# Side-chain replacements in a minibinder for a Streptomyces LuxR-type protein

The target is an HTH luxR-type domain-containing protein from Streptomyces.

Target sequence: MPSGSGGWPAPDTPSSQKGSTPVSARPARPSPPLLDLTPAQARIANKIAQGQSTETIASDLTITAGTINVQMKHCGQKLGVRGRAAVVHACYVTEQLQRPEKAAFPEAFSETEIKTWRMVATGATSKDYAQKAGISRDEALRRVRAMRERVKADNDPHLVTLGWRYEVLDESLVEMVSGTVLPVLARR

Starting minibinder: MSLKELIKRLIKEMEEDKNPSPEEREEYNKFIGLLKEFLKNPKSSYEEIQKYFNEKLKDVLEKFKKKGFHDGYAYFVGFARRLSREASQ

In silico complex, binder last:
């Protein structure tokens, strides 16, 4: 169910919250699976974030490609996003995956490169990016490809991980994804 | 499911998981040991339970993060998030 898009929220998503726990008139108990990946889902998502192909993951975990696809779709449903790159970004925002160790890249990134990264991290299609930027779909594809080549990203989810590593991406981009990242005492 | 049942299920799942390296499994065993210790002398309120686990598991979490033990990190975060939800009921 890849229904999320860049800049979300989905129509039935609560108001934004960043580690906050707004108290409603009744303590609504959101279904726990809506925001929480299982350990198995997190394992798959982490390997995707590292740039591993579906085939490599299937072999490493002794599961089918179909299982991987279904589990990533379920992660997207839980996180309110669409596509593997957006799932990875949302996992870093909510800290359901451990954020990569920060590093410097030798050269500065252009505003175009930063915007390209943000479009990928929010799950924008090449068509969505093209429309927002006022460019052709082919040019949007070329920009994403060029970005992957420049930073040696194996795929779009890996590009997102490198965006967190090089501090181009952070939790401010998708502030609507989260509940509390590591709940110590979220409401009590 | 009760917190006791949740903890027993988590312990079983981690014990049966065959993915971890020997080094990561050693750290799993520390986490499991602390969970088993809780089961022998459980706290009665969720405030006490959360304080107990925040204090006892801090070093385990930091070790998972420092060593890049991603599966252990996921088990910990899943437990912490579930505990927080149970406390909010």
């Amino acid at each position: 169910m890849p229904s999320g898009s860049g800049g979300w929220p989905a129509p039935d998503t609560p108001s934004s919250q960043k580690g906050s726990t707004p108290v409603s008139a009744r303590p609504a108990r959101p279904s726990p699976p809506l925001l929480d990946l299982t350990p198995a889902q997190a394992r798959i998502a982490n390997k995707i974030a590292q740039g591993q192909s579906t085939e490599t993951i299937a072999s490493d975990l002794t599961i089918t490609a179909g299982t991987i696809n279904v589990q990533m779709k379920h992660c997207g449903q839980k996180l309110g996003v669409r596509g593997r790159a957006a799932v990875v970004h949302a996992c870093y925002v909510t800290e359901q995956l451990q954020r990569p160790e920060k590093a410097a890249f030798p050269e500065a990134f252009s505003e175009t490169e930063i915007k390209t990264w943000r479009m990928v991290a929010t799950g924008a299609t090449s068509k969505d990016y093209a429309q927002k930027a006022g460019i052709s779909r082919d040019e949007a594809l070329r920009r994403v490809r060029a970005m992957r080549e420049r930073v040696k990203a194996d795929n779009d989810p890996h590009l997102v991980t490198l965006g967190w590593r090089y501090e181009v991406l952070d939790e401010s981009l998708v502030e609507m994804v989260s509940g509390t990242v590591l709940p110590v005492l979220a409401r009590r | 499911m009760s917190l006791k049942e949740l903890i027993k299920r988590l312990i079983k799942e981690m014990e049966e998981d065959k993915n971890p390296s020997p080094e990561e499994r050693e750290e799993y065993n520390k986490f499991i040991g602390l969970l088993k210790e809780f089961l022998k002398n459980p706290k009665s309120s969720y405030e006490e339970i959360q304080k107990y686990f925040n204090e006892k598991l801090k070093d385990v979490l930091e070790k998972f993060k420092k060593k890049g033990f991603h599966d252990g990190y996921a088990y910990f975060v899943g437990f912490a998030r579930r505990l927080s939800r149970e406390a909010s009921q």

All structures and changes in binding described here are computed, and none has been checked by experiment.

## Arg81Ser and Arg85Leu

Arg81Ser with Arg85Leu gives a large predicted loss against the starting design. Both arginines, on binder helix 4, form salt bridges with target Asp36, and Arg81 also rests against target Gln96. Serine and leucine carry no charge, which may explain why this mutant cannot be reliably placed on the target.

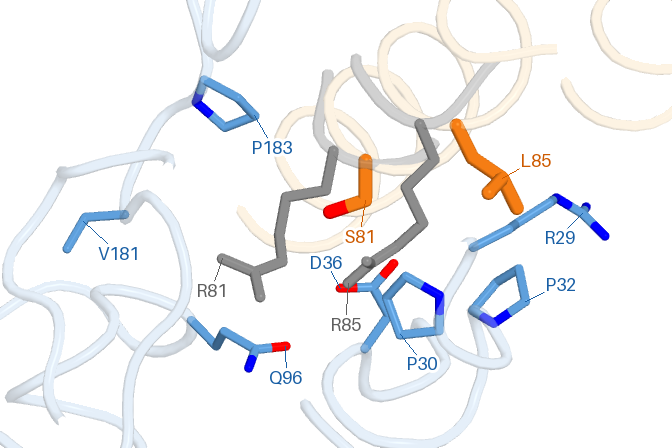
Arg81Ser and Arg85Leu near target Asp36 and Gln96, with old side chains in gray, new ones in orange and target residues in blue. The close-ups each come from a single predicted structure, whose polar contacts are dashed; the description keeps to bonds found in a majority of the models.

## Val77Thr

Val77Thr is strongly disfavored by the calculation. Val77, on helix 4, only grazes target Glu95 and Gln96, yet exchanging one methyl group for a hydroxyl leaves the binding mode uncertain. Such light contacts do not explain so large an effect.

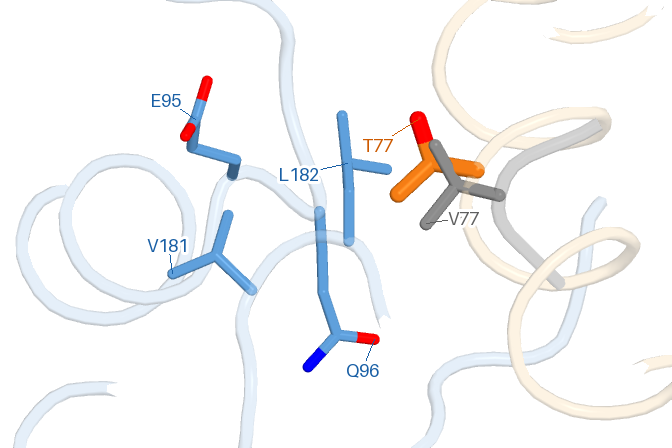
Val77Thr beside target Glu95 and Gln96.

## Gln50Phe and Ala74Glu

With Gln50Phe and Ala74Glu, the design is a much poorer predicted binder. Gln50, on helix 3, brushes target Val184, while Ala74, on helix 4, just reaches target Pro39 and Ala42. No dependable complex emerges. A charged glutamate may fit badly against those nonpolar residues, though the phenylalanine could also be responsible.

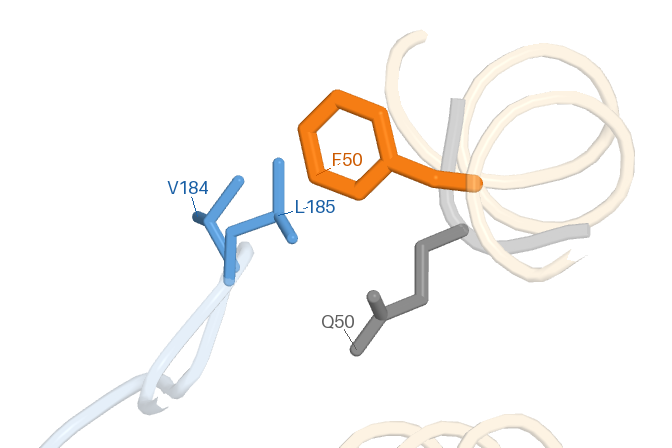
Gln50Phe near target Val184 and Leu185.

## Ser84Asn and Arg85Tyr

Combining Ser84Asn and Arg85Tyr brings a large predicted loss, with no clear placement on the target. Ser84, on helix 4, has no lasting target contact to give up. The likelier cause is that tyrosine cannot reproduce Arg85's salt bridge to target Asp36.

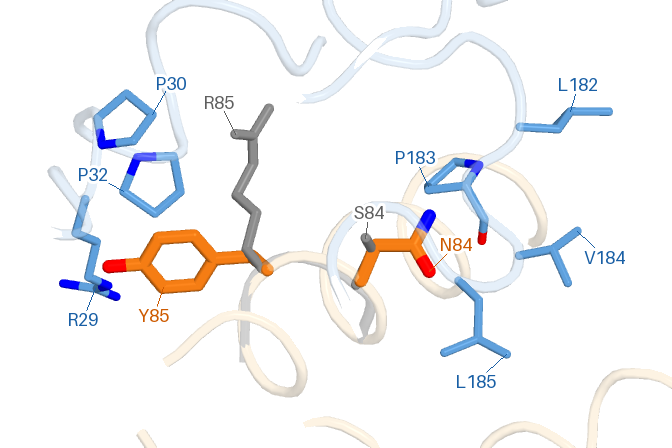
Ser84Asn and Arg85Tyr near target Pro32, Pro183 and Val184.

## Val77Tyr and Glu86Trp

The mutant carrying Val77Tyr and Glu86Trp is heavily disfavored by the calculation, and its position is unresolved. Both replacements put large rings on helix 4. Glu86 makes no persistent target contact, whereas tyrosine at 77 might crowd target Glu95 and Gln96, but their effects cannot be separated.

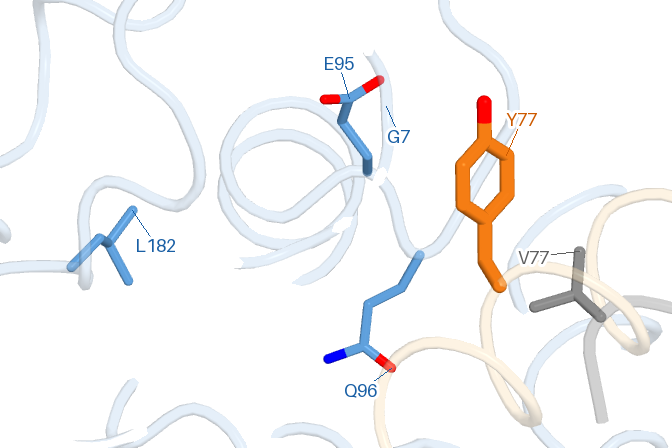
Val77Tyr beside target Glu95 and Gln96.

## Arg81Glu

Arg81Glu alone makes a far poorer predicted binder, with no trustworthy bound arrangement. It puts a negative charge where arginine pairs with the negative target Asp36. Arg85 is still present, so Arg81 appears to matter in its own right.

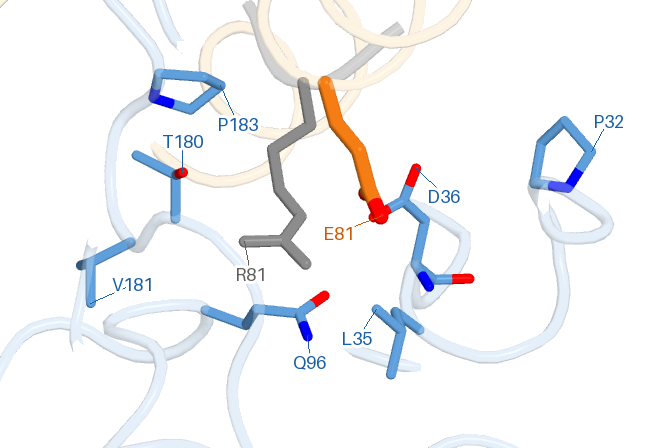
Arg81Glu near target Asp36 and Gln96.

## Lys65Glu and Arg85His

Lys65Glu with Arg85His produces a predicted loss. On helix 3, Glu65 keeps the lysine's backbone hydrogen bond and packing with target Gln98, and adds a salt bridge to target Arg187. The binder shifts, and His85 lies against target Leu34 instead of pairing with Asp36. The new charge pair may not make up for the lost one. The starting sequence remains the best design so far.

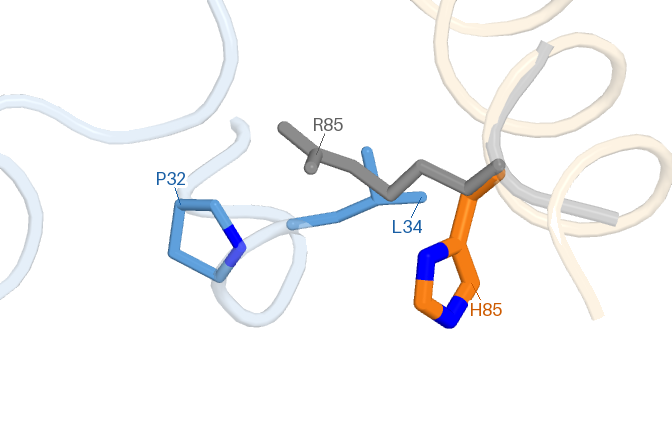
Arg85His near target Pro32 and Leu34.

## Leu61Tyr and Ser84Glu

Leu61Tyr together with Ser84Glu yields a better predicted binder. Binder position 61, on helix 3, has no sustained target contact with either side chain, and Glu84 only skims target Ala186. The binder repositions, but these contacts do not explain the result or single out either replacement. Both are carried forward in the best design so far.

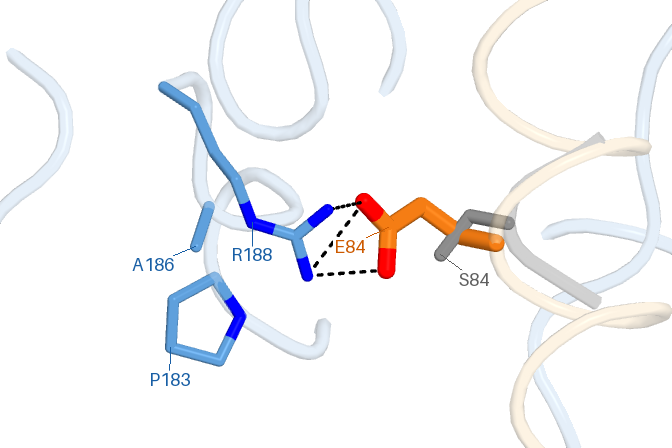
Ser84Glu near target Pro183, Ala186 and Arg188.

## Asn19Asp and Val77Ile

A large predicted loss follows from Asn19Asp and Val77Ile, and the complex becomes uncertain. Asn19, in a binder loop, lies against target Arg43, while Val77 now lightly touches target Glu95 and Arg187. An aspartate beside an arginine looks reasonable, so suspicion falls on position 77, where even threonine is poorly tolerated. This mutant cannot settle the matter.

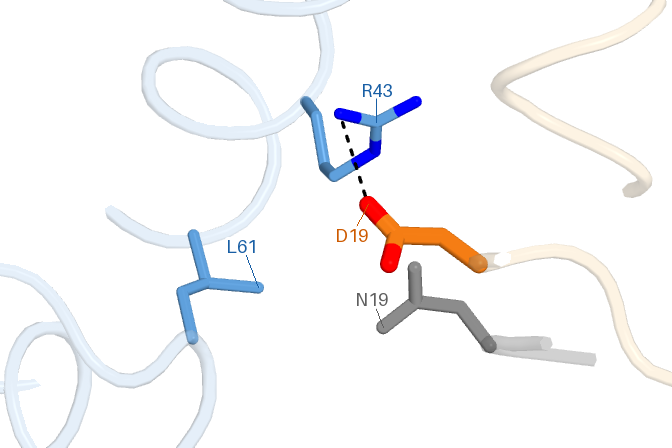
Asn19Asp near target Arg43 and Leu61.

## Lys65Phe and Arg81Met

The calculation strongly disfavors Lys65Phe with Arg81Met and finds no convincing placement. Lys65 contacts target Gln98. In the best design so far, Arg81 pairs with target Asp36, leans on Gln96 and hydrogen-bonds to the Thr94 backbone. Methionine is long and flexible but lacks arginine's charge and hydrogen-bond donors, a plausible cause, although Phe65 may contribute.

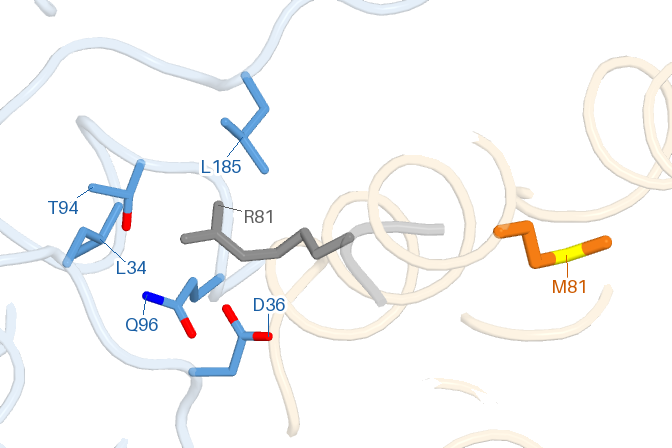
Arg81Met among target Asp36, Thr94 and Gln96.

## Tyr73Phe

Tyr73Phe is a much poorer predicted binder, without a well-defined position on the target. Tyr73, on helix 4, nestles against target Leu97 and Gln98 and hydrogen-bonds to the backbone of target Glu95. Phenylalanine keeps the ring and drops only the hydroxyl, which suggests that this hydrogen bond is an important anchor.

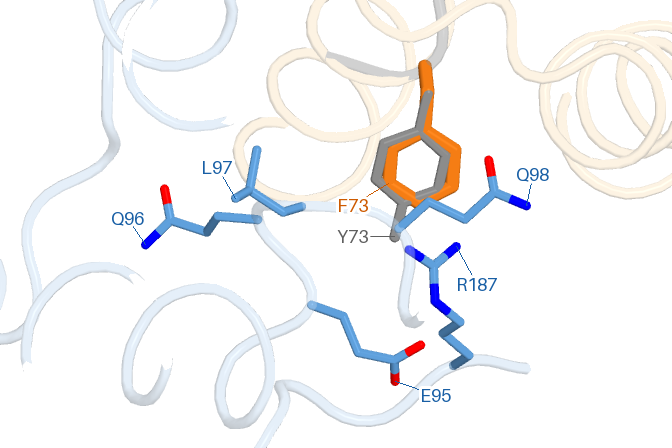
Tyr73Phe beside target Glu95, Leu97 and Gln98.

## Gly78Ser

Gly78Ser gives a predicted gain. Gly78, on helix 4, has no regular contact with the target, but serine reaches target Pro39 as the binder shifts. The small side chain probably fills a gap, and serine also tends to suit a helix better than glycine. Ser78 joins the best design so far.

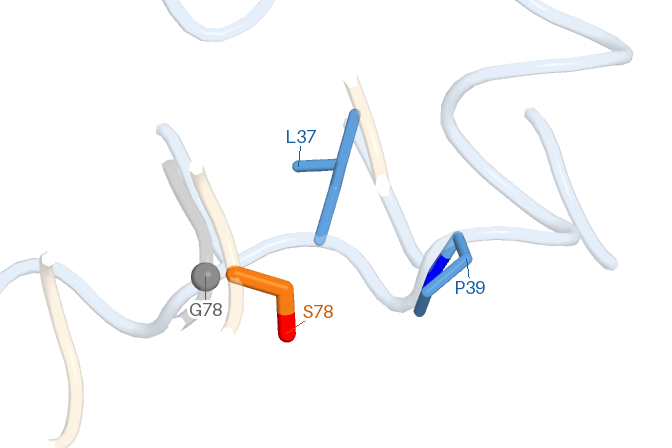
Gly78Ser beside target Leu37 and Pro39.

## Glu26Lys and Gly68Arg

Glu26Lys with Gly68Arg is favored by the calculation. Position 26, on helix 2, has no stable target contact before or after. In the loop before helix 4, Gly68 hardly meets target Gln98, whereas Arg68, in a shifted complex, lies along target Gln98 and Pro100 and hydrogen-bonds to the Arg99 backbone. That makes arginine the likelier contributor, though it is not tested alone. Both replacements are kept.

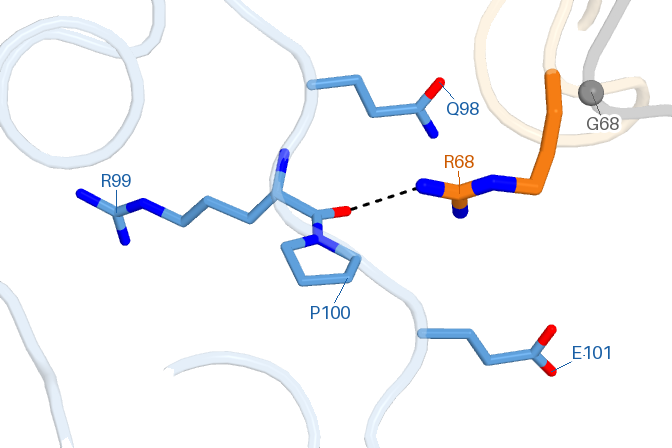
Gly68Arg beside target Gln98, Arg99 and Pro100.

## Asp17Asn and Tyr61Gln

Asp17Asn plus Tyr61Gln causes a large predicted loss and leaves the binder's placement in doubt. Asp17, in a binder loop, forms a salt bridge with target Arg43 that neutral asparagine cannot make. Tyr61 has no consistent target contact, but its removal also undoes part of an earlier predicted gain, so either replacement could matter.

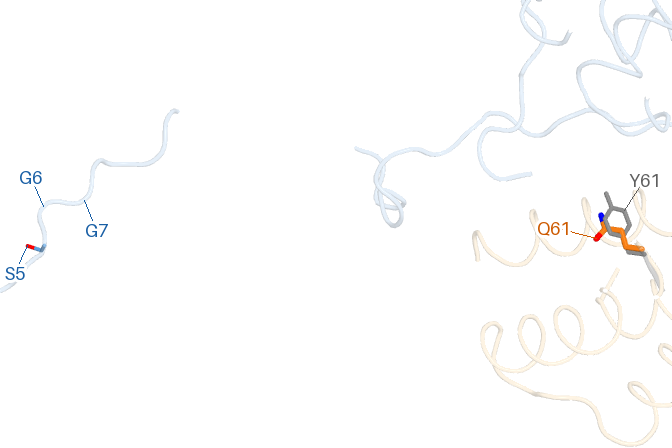
Tyr61Gln near target Ser5, Gly6 and Gly7.

## Asn19Glu and Arg68Gly

Asn19Glu and Arg68Gly together make a poorer predicted binder. Glu19 rests against target Arg43 just as asparagine does. Gly68 gives up the contacts with target Arg99 and Pro100 and only brushes Gln98. The binder shifts and its Ala74 settles against target Pro39, apparently without compensating. This supports a role for Arg68, although Glu19 is not ruled out.

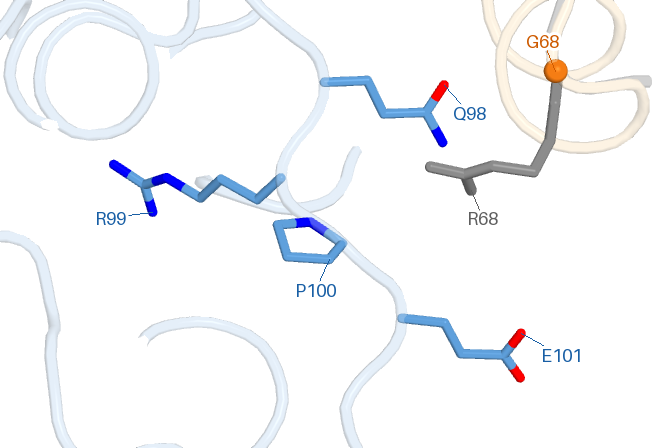
Arg68Gly beside target Gln98, Arg99 and Pro100.

## Asp71Asn

On its own, Asp71Asn is sharply disfavored by the calculation, and no reliable complex is found. Asp71, on helix 4, sits against target Arg43 and forms a salt bridge with it. Asparagine is nearly the same shape, so the negative charge is probably what this position needs.

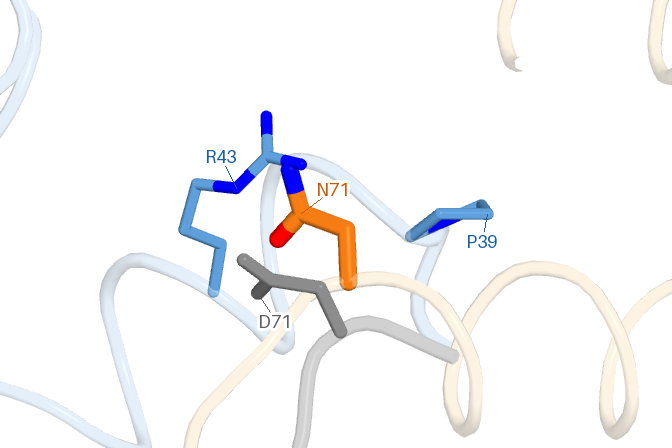
Asp71Asn beside target Pro39 and Arg43.

## Glu84Leu

Glu84Leu results in a large predicted loss. Glu84 by now has no enduring target contact. With leucine the binder moves: Leu84 meets target Pro11, binder Phe53 meets target Trp8, and binder Arg81 loses its packing against target Gln96. The new nonpolar contacts near the target's N-terminus may come at the expense of the main interface.

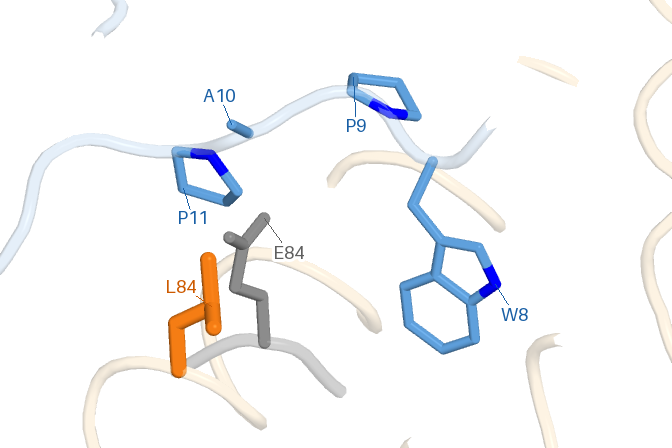
Glu84Leu near target Trp8, Pro9, Ala10 and Pro11.

## The final design

The best design overall carries Glu26Lys, Leu61Tyr, Gly68Arg, Gly78Ser and Ser84Glu. It is a far better predicted binder than the starting design, and its interface is modelled with confidence.

Final sequence: MSLKELIKRLIKEMEEDKNPSPEERKEYNKFIGLLKEFLKNPKSSYEEIQKYFNEKLKDVYEKFKKKRFHDGYAYFVSFARRLEREASQ

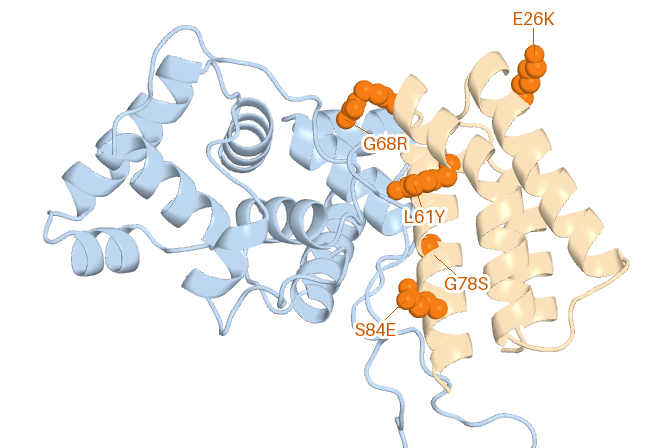
The final complex, with the target in pale blue, the binder in pale orange and side chains that differ from the start as orange spheres.

## What this target wants from a binder

The predictions favor complementary charges, presented mainly by binder helix 4. Target Arg43, on a helix, calls for a negative side chain at binder position 71 and probably at 17, with Asn19 alongside. Target Asp36, in a loop, calls for arginine at 81. Every mutant replacing Arg85 is also disfavored, but none isolates it, and its salt bridge is not among the final contacts.

Along the target loop from Glu95 to Pro100, the predictions favor hydrogen bonding combined with packing. Binder Tyr73 needs its hydroxyl, Lys65 contacts target Gln98, and Arg68 seems to extend the interface to target Arg99 and Pro100. On the target's helical surface, Pro39 is met by binder Tyr75 and a small serine at 78, and Asn46 by binder His70.

The calculations argue against neutralizing Asp71, reversing the charge of Arg81, removing the Tyr73 hydroxyl or putting leucine at 84. They also favor keeping Val77: despite its light contacts, every mutant that changes it shows a large predicted loss.